Designing a minibinder for HyaE

The target is hydrogenase-1 expression protein HyaE from Sutterellaceae: MAVKLNAPTAELVRINVDEHPLFKRIWDDKTITRITDANAETVTKAQGLSALCIVDDPVMYKETLDMAVIGPELFNLFGGTLTAQGFTDPAFGRRIANTLGIRRLPAFAVFRFGEMMGAIEGLQDWDVYEAKLVEILTGETAQPKRKIVIGNA

The starting design is a 90-residue minibinder: MEELSREERRRRLDEFLEKLRKILEKDEKEVKKGLEIVGKFANENFPFSITRAVLKFSFKIRRKLRKGEKFSKEEEYERLKKRVYEIFDE

Structure prediction before any mutation:
Amino acid sequence: MAVKLNAPTAELVRINVDEHPLFKRIWDDKTITRITDANAETVTKAQGLSALCIVDDPVMYKETLDMAVIGPELFNLFGGTLTAQGFTDPAFGRRIANTLGIRRLPAFAVFRFGEMMGAIEGLQDWDVYEAKLVEILTGETAQPKRKIVIGNA
Amino acid sequence: MEELSREERRRRLDEFLEKLRKILEKDEKEVKKGLEIVGKFANENFPFSITRAVLKFSFKIRRKLRKGEKFSKEEEYERLKKRVYEIFDE
């Protein structure tokens, strides 16, 4: 049986995230929670250390496909220490990012006991992910996150 | 909620480090799998400061294995061991 509504063009090619090989392997991975706004707190408020891949629509934002490739490997860097790990359904990524104060997608956010330790915004080279994750995990910053310093100017 | 004595926490730490040492002597595939186990164990049993040191160690080892860098697993283990005991002793 052939079902044909119309011939796709390059501009109209649609990605079915339920069936696309890169996403399907993620949804089929029992260690990764598919995240919507209904269940995001199972990761963002998990006990212990947790992490979230946040992505936007893959048709509109091709870097989402790159995150679908590297996101599971980013989880593997944590060597089993993550209490929870999630990957946003692309339909919910922007809204979840807005709630977390994250501007650029795709993003990778790390939480500890319900507090965000940090996020890596935008697609990065692998070595940059490694370095930024070490920085996030150490909490290394020369300056407080929010501080009023009278003599700073 | 059970509080462990300092001596009991030290014993668990010694046991963890010895398990890690044995894992590191295995081939690359088994080392990667073993790092997942020890990371989980560290996260479940030790303060975050120790878990963080183990995670940084794991990142370093995984990177060296991925890049094919020559390195001494024994030297890396001894550095981690020293750092972990420093954290434990304050």

The binder's second and third helices face a target site that includes helical Leu77, Phe78, Val134 and Leu137, strand residues Leu49 and Arg112, and the Gly79–Thr81 loop. All structures and binding outcomes here are computed predictions, not measurements. Each round makes substitutions in the working design, the best binder so far.

1. Relative to the starting design, is Arg62Pro/Arg66Lys predicted to bind more tightly or more loosely? More loosely. In helix 3, Arg62 rests against target Leu77, while Arg66 meets target Trp126 and forms salt bridges with Asp127 and Glu130. The variant has no reliable pose. Proline could disrupt the helix and lysine could alter the bridges, but their effects cannot be separated.

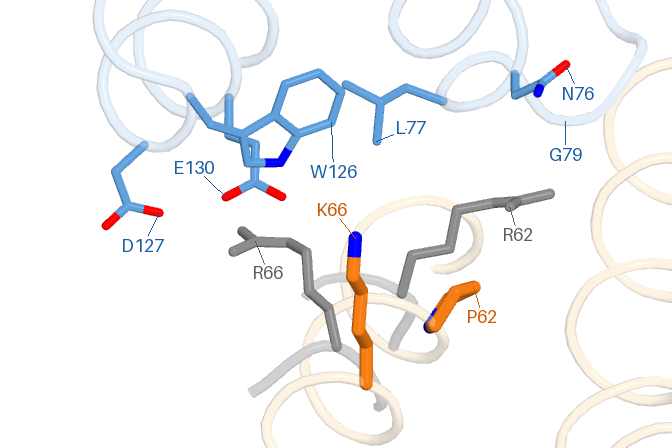
Arg62Pro/Arg66Lys overlaid on the earlier pose near target Leu77, Trp126, Asp127 and Glu130, with old side chains gray, new ones orange and target residues blue. Throughout, dashed lines are the polar contacts of just the one model drawn; the discussion ignores those that don't recur across predictions.

2. What does Phe48Leu do to predicted binding? It weakens it. Phe48, in helix 3, lies against target Leu49 and Arg112, and with leucine the binder cannot be placed confidently. A broad aromatic face may suit these neighbors better than a smaller, branched chain.

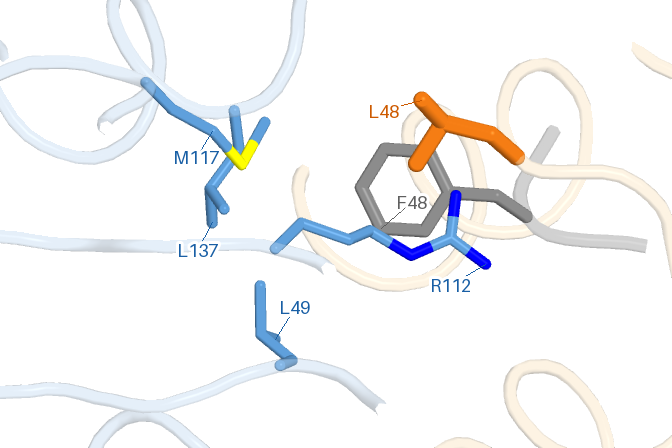
Phe48Leu with target Leu49, Arg112, Met117 and Leu137.

3. Would Arg66Val be a stronger or a weaker candidate for binding? Weaker, the prediction suggests, and its placement is uncertain. Short, uncharged valine cannot reproduce arginine's salt bridges to target Asp127 and Glu130, which probably help hold this pose.

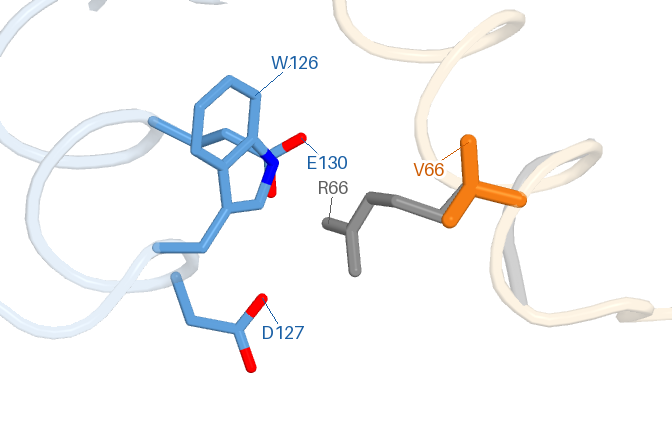
Arg66Val overlaid on the earlier pose near target Trp126, Asp127 and Glu130.

4. With Glu36Asp, would the modelled complex be more or less stable? More stable. Both side chains only graze target Asn76 and Gly79 from helix 2, so the contacts do not explain why the shorter acid helps. Asp36 joins the working design.

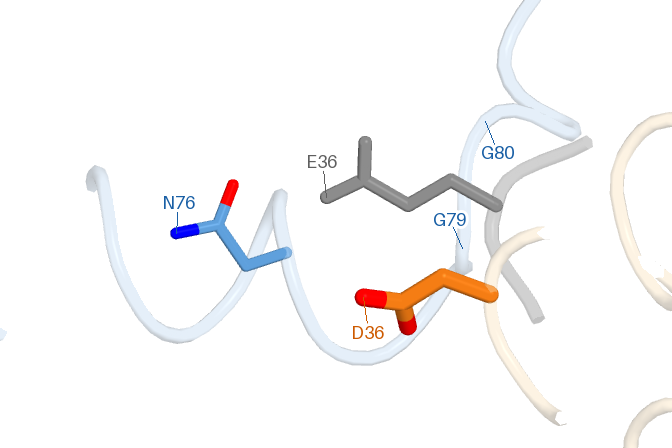
Glu36Asp with target Asn76, Gly79 and Gly80.

5. Is Thr51Val expected to tighten or loosen binding? To tighten it. This helix 3 position just brushes target Thr81 before and after. Exchanging a hydroxyl for a methyl may suit its nonpolar surroundings, though no new contact appears. Val51 is kept.

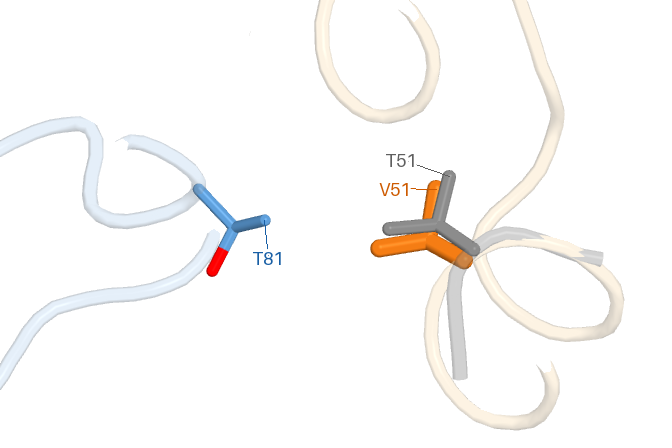
Thr51Val with target Thr81.

6. How does Lys40Gln affect predicted binding? It weakens it. Lys40, in helix 2, sits against target Gly80 and makes a backbone-to-backbone hydrogen bond with Gly79. Glutamine only skims that loop. Since the lost bond belongs to the main chain, lysine presumably supports it indirectly.

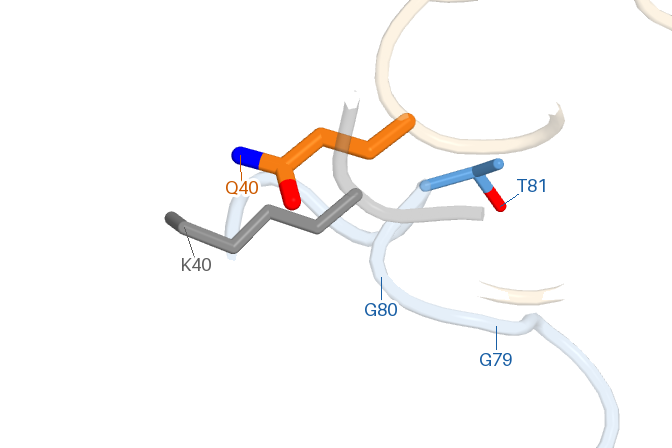
Lys40Gln with target Gly79, Gly80 and Thr81.

7. Does Ser58Gly make a stronger or a weaker predicted binder? A weaker one. Serine lightly touches target Leu77, whereas glycine holds no lasting contact. Glycine's flexibility may also destabilize helix 3.

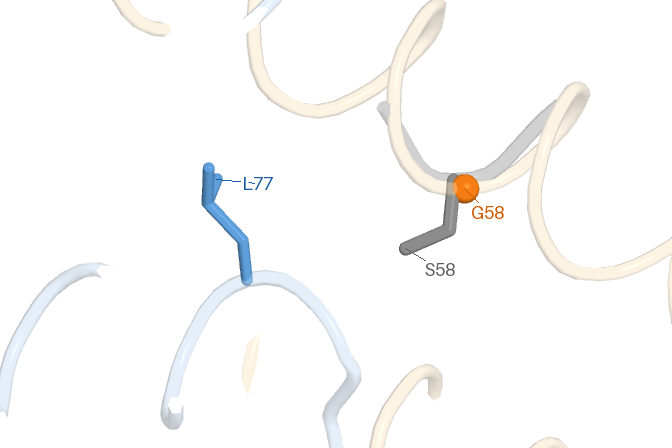
Ser58Gly with target Leu77.

8. Would Lys40Tyr/Phe59Ile make the computed complex more or less stable? Much less stable. Beforehand, Lys40 holds the target's glycine loop, and Phe59 in helix 3 nestles among target Leu77, Leu133, Val134 and Leu137. No dependable pose emerges afterward. Two contact points change at once, so neither can be singled out.

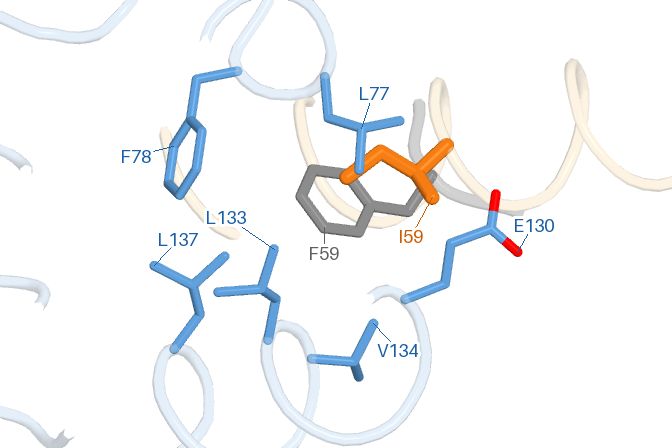
Phe59Ile overlaid on the earlier pose near target Leu77, Leu133, Val134 and Leu137.

9. Compared with the working design, is Lys40Tyr/Phe48Trp predicted to be tighter or looser? Looser. The binder adopts a different pose, in which Tyr40 loses lysine's hold on target Gly79 and Gly80 and only grazes Thr81. Trp48 keeps target Arg112 and Met117 but trades Leu49 for Leu137. Either bulky ring could be responsible.

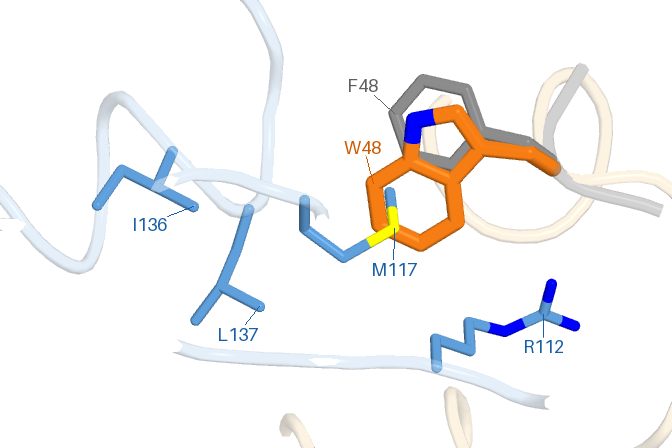
Phe48Trp near target Arg112, Met117 and Leu137, with the old binder overlaid on the new pose.

10. What is Arg62Leu expected to do to binding? Weaken it sharply. Arg62 at this stage only brushes target Asn76, Leu77 and Gly79, while leucine settles against Leu77. That added packing does not explain the loss; arginine's charge or polar tip may matter more.

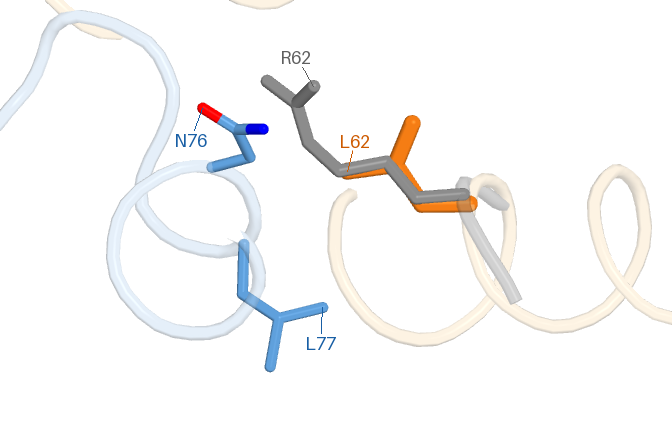
Arg62Leu near target Asn76 and Leu77, with the old binder overlaid on the new pose.

11. Is Leu55Met/Arg63Asp a stronger or a weaker candidate? Far weaker, by prediction, with no trustworthy pose. In helix 3, Leu55 fits against target Phe78, Thr81 and Leu137, and Arg63 against Glu130. Aspartate could repel that glutamate, and flexible methionine could pack less firmly, but neither is tested alone.

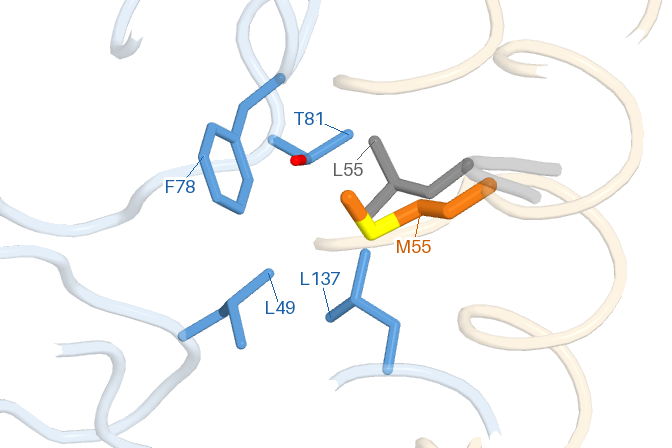
Leu55Met with target Leu49, Phe78, Thr81 and Leu137.

12. If Asn43Ser/Phe59Ile goes in, is the modelled complex more or less stable? Much more stable. In helix 2, Ser43 stays against target Thr81 but lacks asparagine's hydrogen bond to its backbone. Ile59 keeps target Val134 and gains Glu130, leaving Leu77, Leu133 and Leu137. Binder Lys56 gains packing with target Leu137 and a hydrogen bond to Thr138, while Lys40 stops packing against target Gly80. Two smaller side chains may let the helices seat better. Both are kept, and the contrast with round 8 shows that Ile59's context matters.

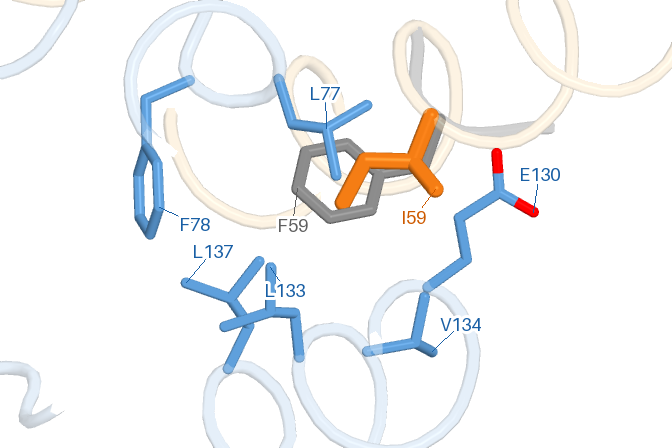
Phe59Ile with target Leu77, Glu130, Val134 and Leu137.

13. Should Val31Met/Leu55Trp bind more tightly or more loosely? More tightly, the model predicts. Position 31, in helix 2, has no persistent target contact either way. Trp55 keeps target Phe78 and Leu137, exchanges Thr81 for Val134, and hydrogen-bonds to the Leu77 backbone, presumably through its ring NH. The pose shifts: binder Lys40 bonds backbone to backbone with target Gly80 and meets Thr83, and Ser43 bonds to the target's Leu49 backbone. Binder Lys56 releases target Val134, Leu137 and Thr138. Tryptophan is a plausible but unproven cause, and both substitutions stay.

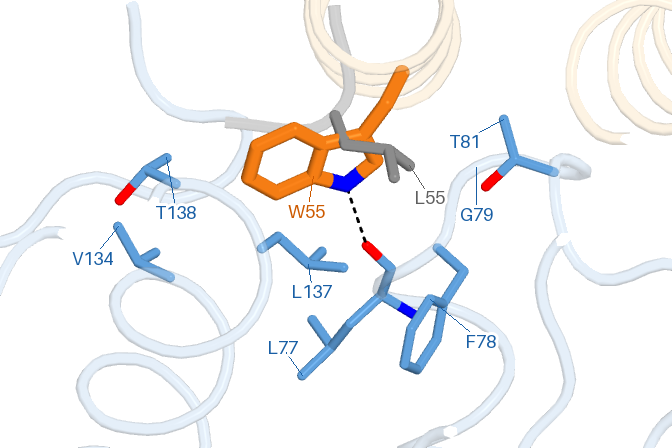
Leu55Trp with target Leu77, Phe78, Thr81, Val134 and Leu137.

14. What does Arg52Tyr do to computed binding? It weakens it greatly. Arg52, in helix 3, leans on target Thr138, and the tyrosine variant finds no convincing pose. A rigid, neutral ring may fit poorly where a flexible, charged chain lies.

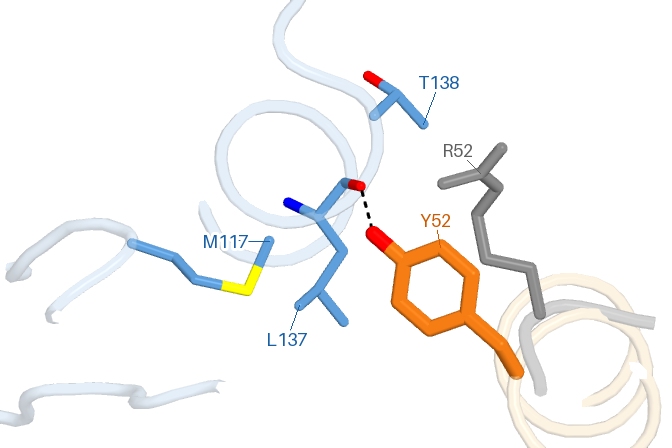
Arg52Tyr with target Met117, Leu137 and Thr138.

15. Would Arg62Lys be a stronger or a weaker candidate? Much weaker, in the prediction. Arg62 now lies against target Gly79 and hydrogen-bonds to its backbone. Lysine only grazes Gly79 and Gly80, although binder Asp36 gains contact with Gly80. Charge alone seems insufficient; arginine's reach and guanidinium group probably matter.

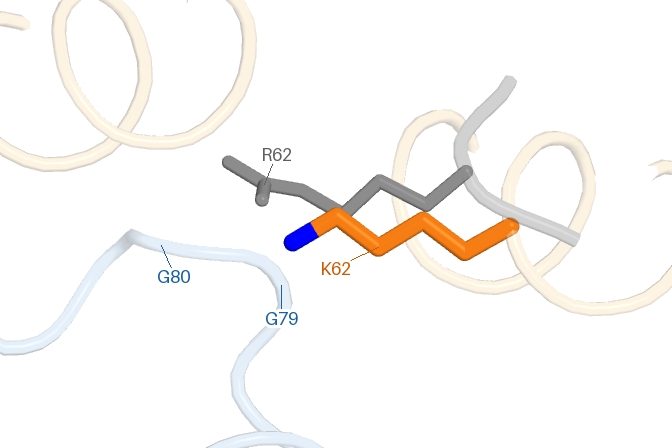
Arg62Lys with target Gly79 and Gly80.

16. With Gly39Leu/Pro47Gln, is the predicted complex more or less stable? Far less stable. In helix 2, Gly39 skims target Gly80 and Thr81, whereas leucine presses on Thr81. Gln47, in the following loop, loses proline's faint contact with target Arg112. The pose shifts, costing the Lys40 and Ser43 bonds to target Gly80 and Leu49, and Lys40's contact with Thr83. Binder Asp36, Arg52 and Lys56 make new contacts with target Gly79, Thr138 and Val134, respectively, without compensating. Crowding by leucine or a looser loop could be the cause.

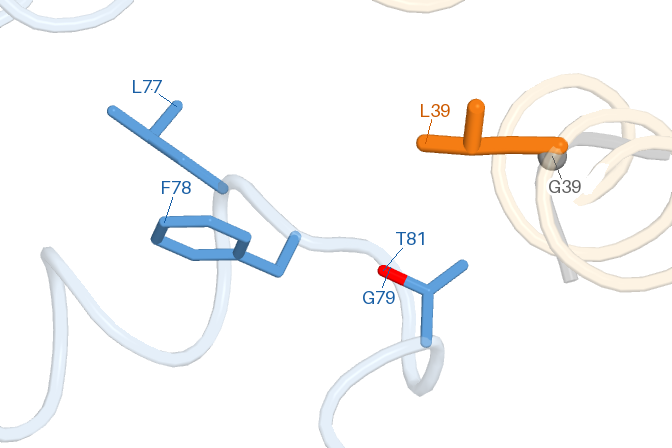
Gly39Leu near target Phe78, Gly79 and Thr81, with the old binder overlaid on the new pose.

17. Is Phe46Tyr/Arg62Tyr predicted to be tighter or looser than the working design? Much looser, with no well-defined pose. Phe46, in the binder's loop, makes only slight contact with target Arg112, while Arg62 bonds to the target's Gly79 backbone. Losing arginine is the likelier cause, given rounds 10 and 15, though Tyr46 may contribute.

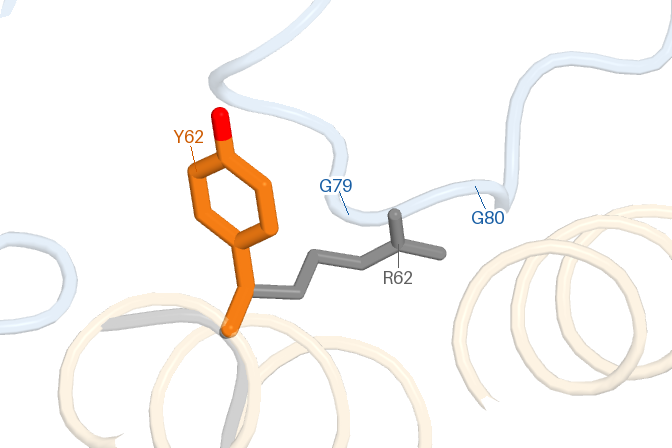
Arg62Tyr overlaid on the earlier pose near target Gly79 and Gly80.

The best design comes from round 13. It carries Val31Met/Glu36Asp/Asn43Ser/Thr51Val/Leu55Trp/Phe59Ile, has a confidently modelled interface, and is predicted to bind far better than the start: MEELSREERRRRLDEFLEKLRKILEKDEKEMKKGLDIVGKFASENFPFSIVRAVWKFSIKIRRKLRKGEKFSKEEEYERLKKRVYEIFDE

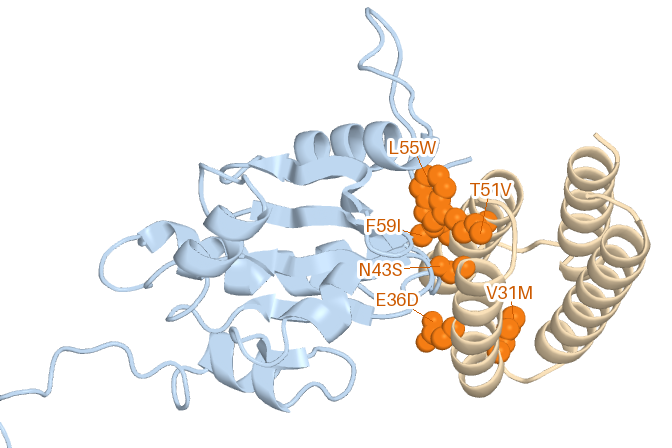
The final complex, with the target pale blue, the binder pale orange and side chains that differ from the start as orange spheres.

For this target, the predictions favor a nonpolar core from helix 3: Phe48 against target Leu49, Arg112, Met117 and Leu137; Val51 against Thr81; Trp55 against Phe78, Val134 and Leu137; and Ile59 against Leu77 and Gly79. Around that core, they favor hydrogen bonds to the target's backbone, from binder Lys40 to Gly80, Ser43 to Leu49 and Thr81, Trp55 to Leu77, and Ser58 and Arg62 to Gly79. Binder Glu44 and Arg52 add packing at the edges. Ser43, Trp55 and Ile59 each arrive in a pair of substitutions, so their individual worth is uncertain.

The predictions disfavor leucine at binder position 48, glutamine at 40, tyrosine at 52, glycine at 58 and, in the starting pose, valine at 66. Above all they favor keeping Arg62, since every variant that replaces it fares worse, even with lysine.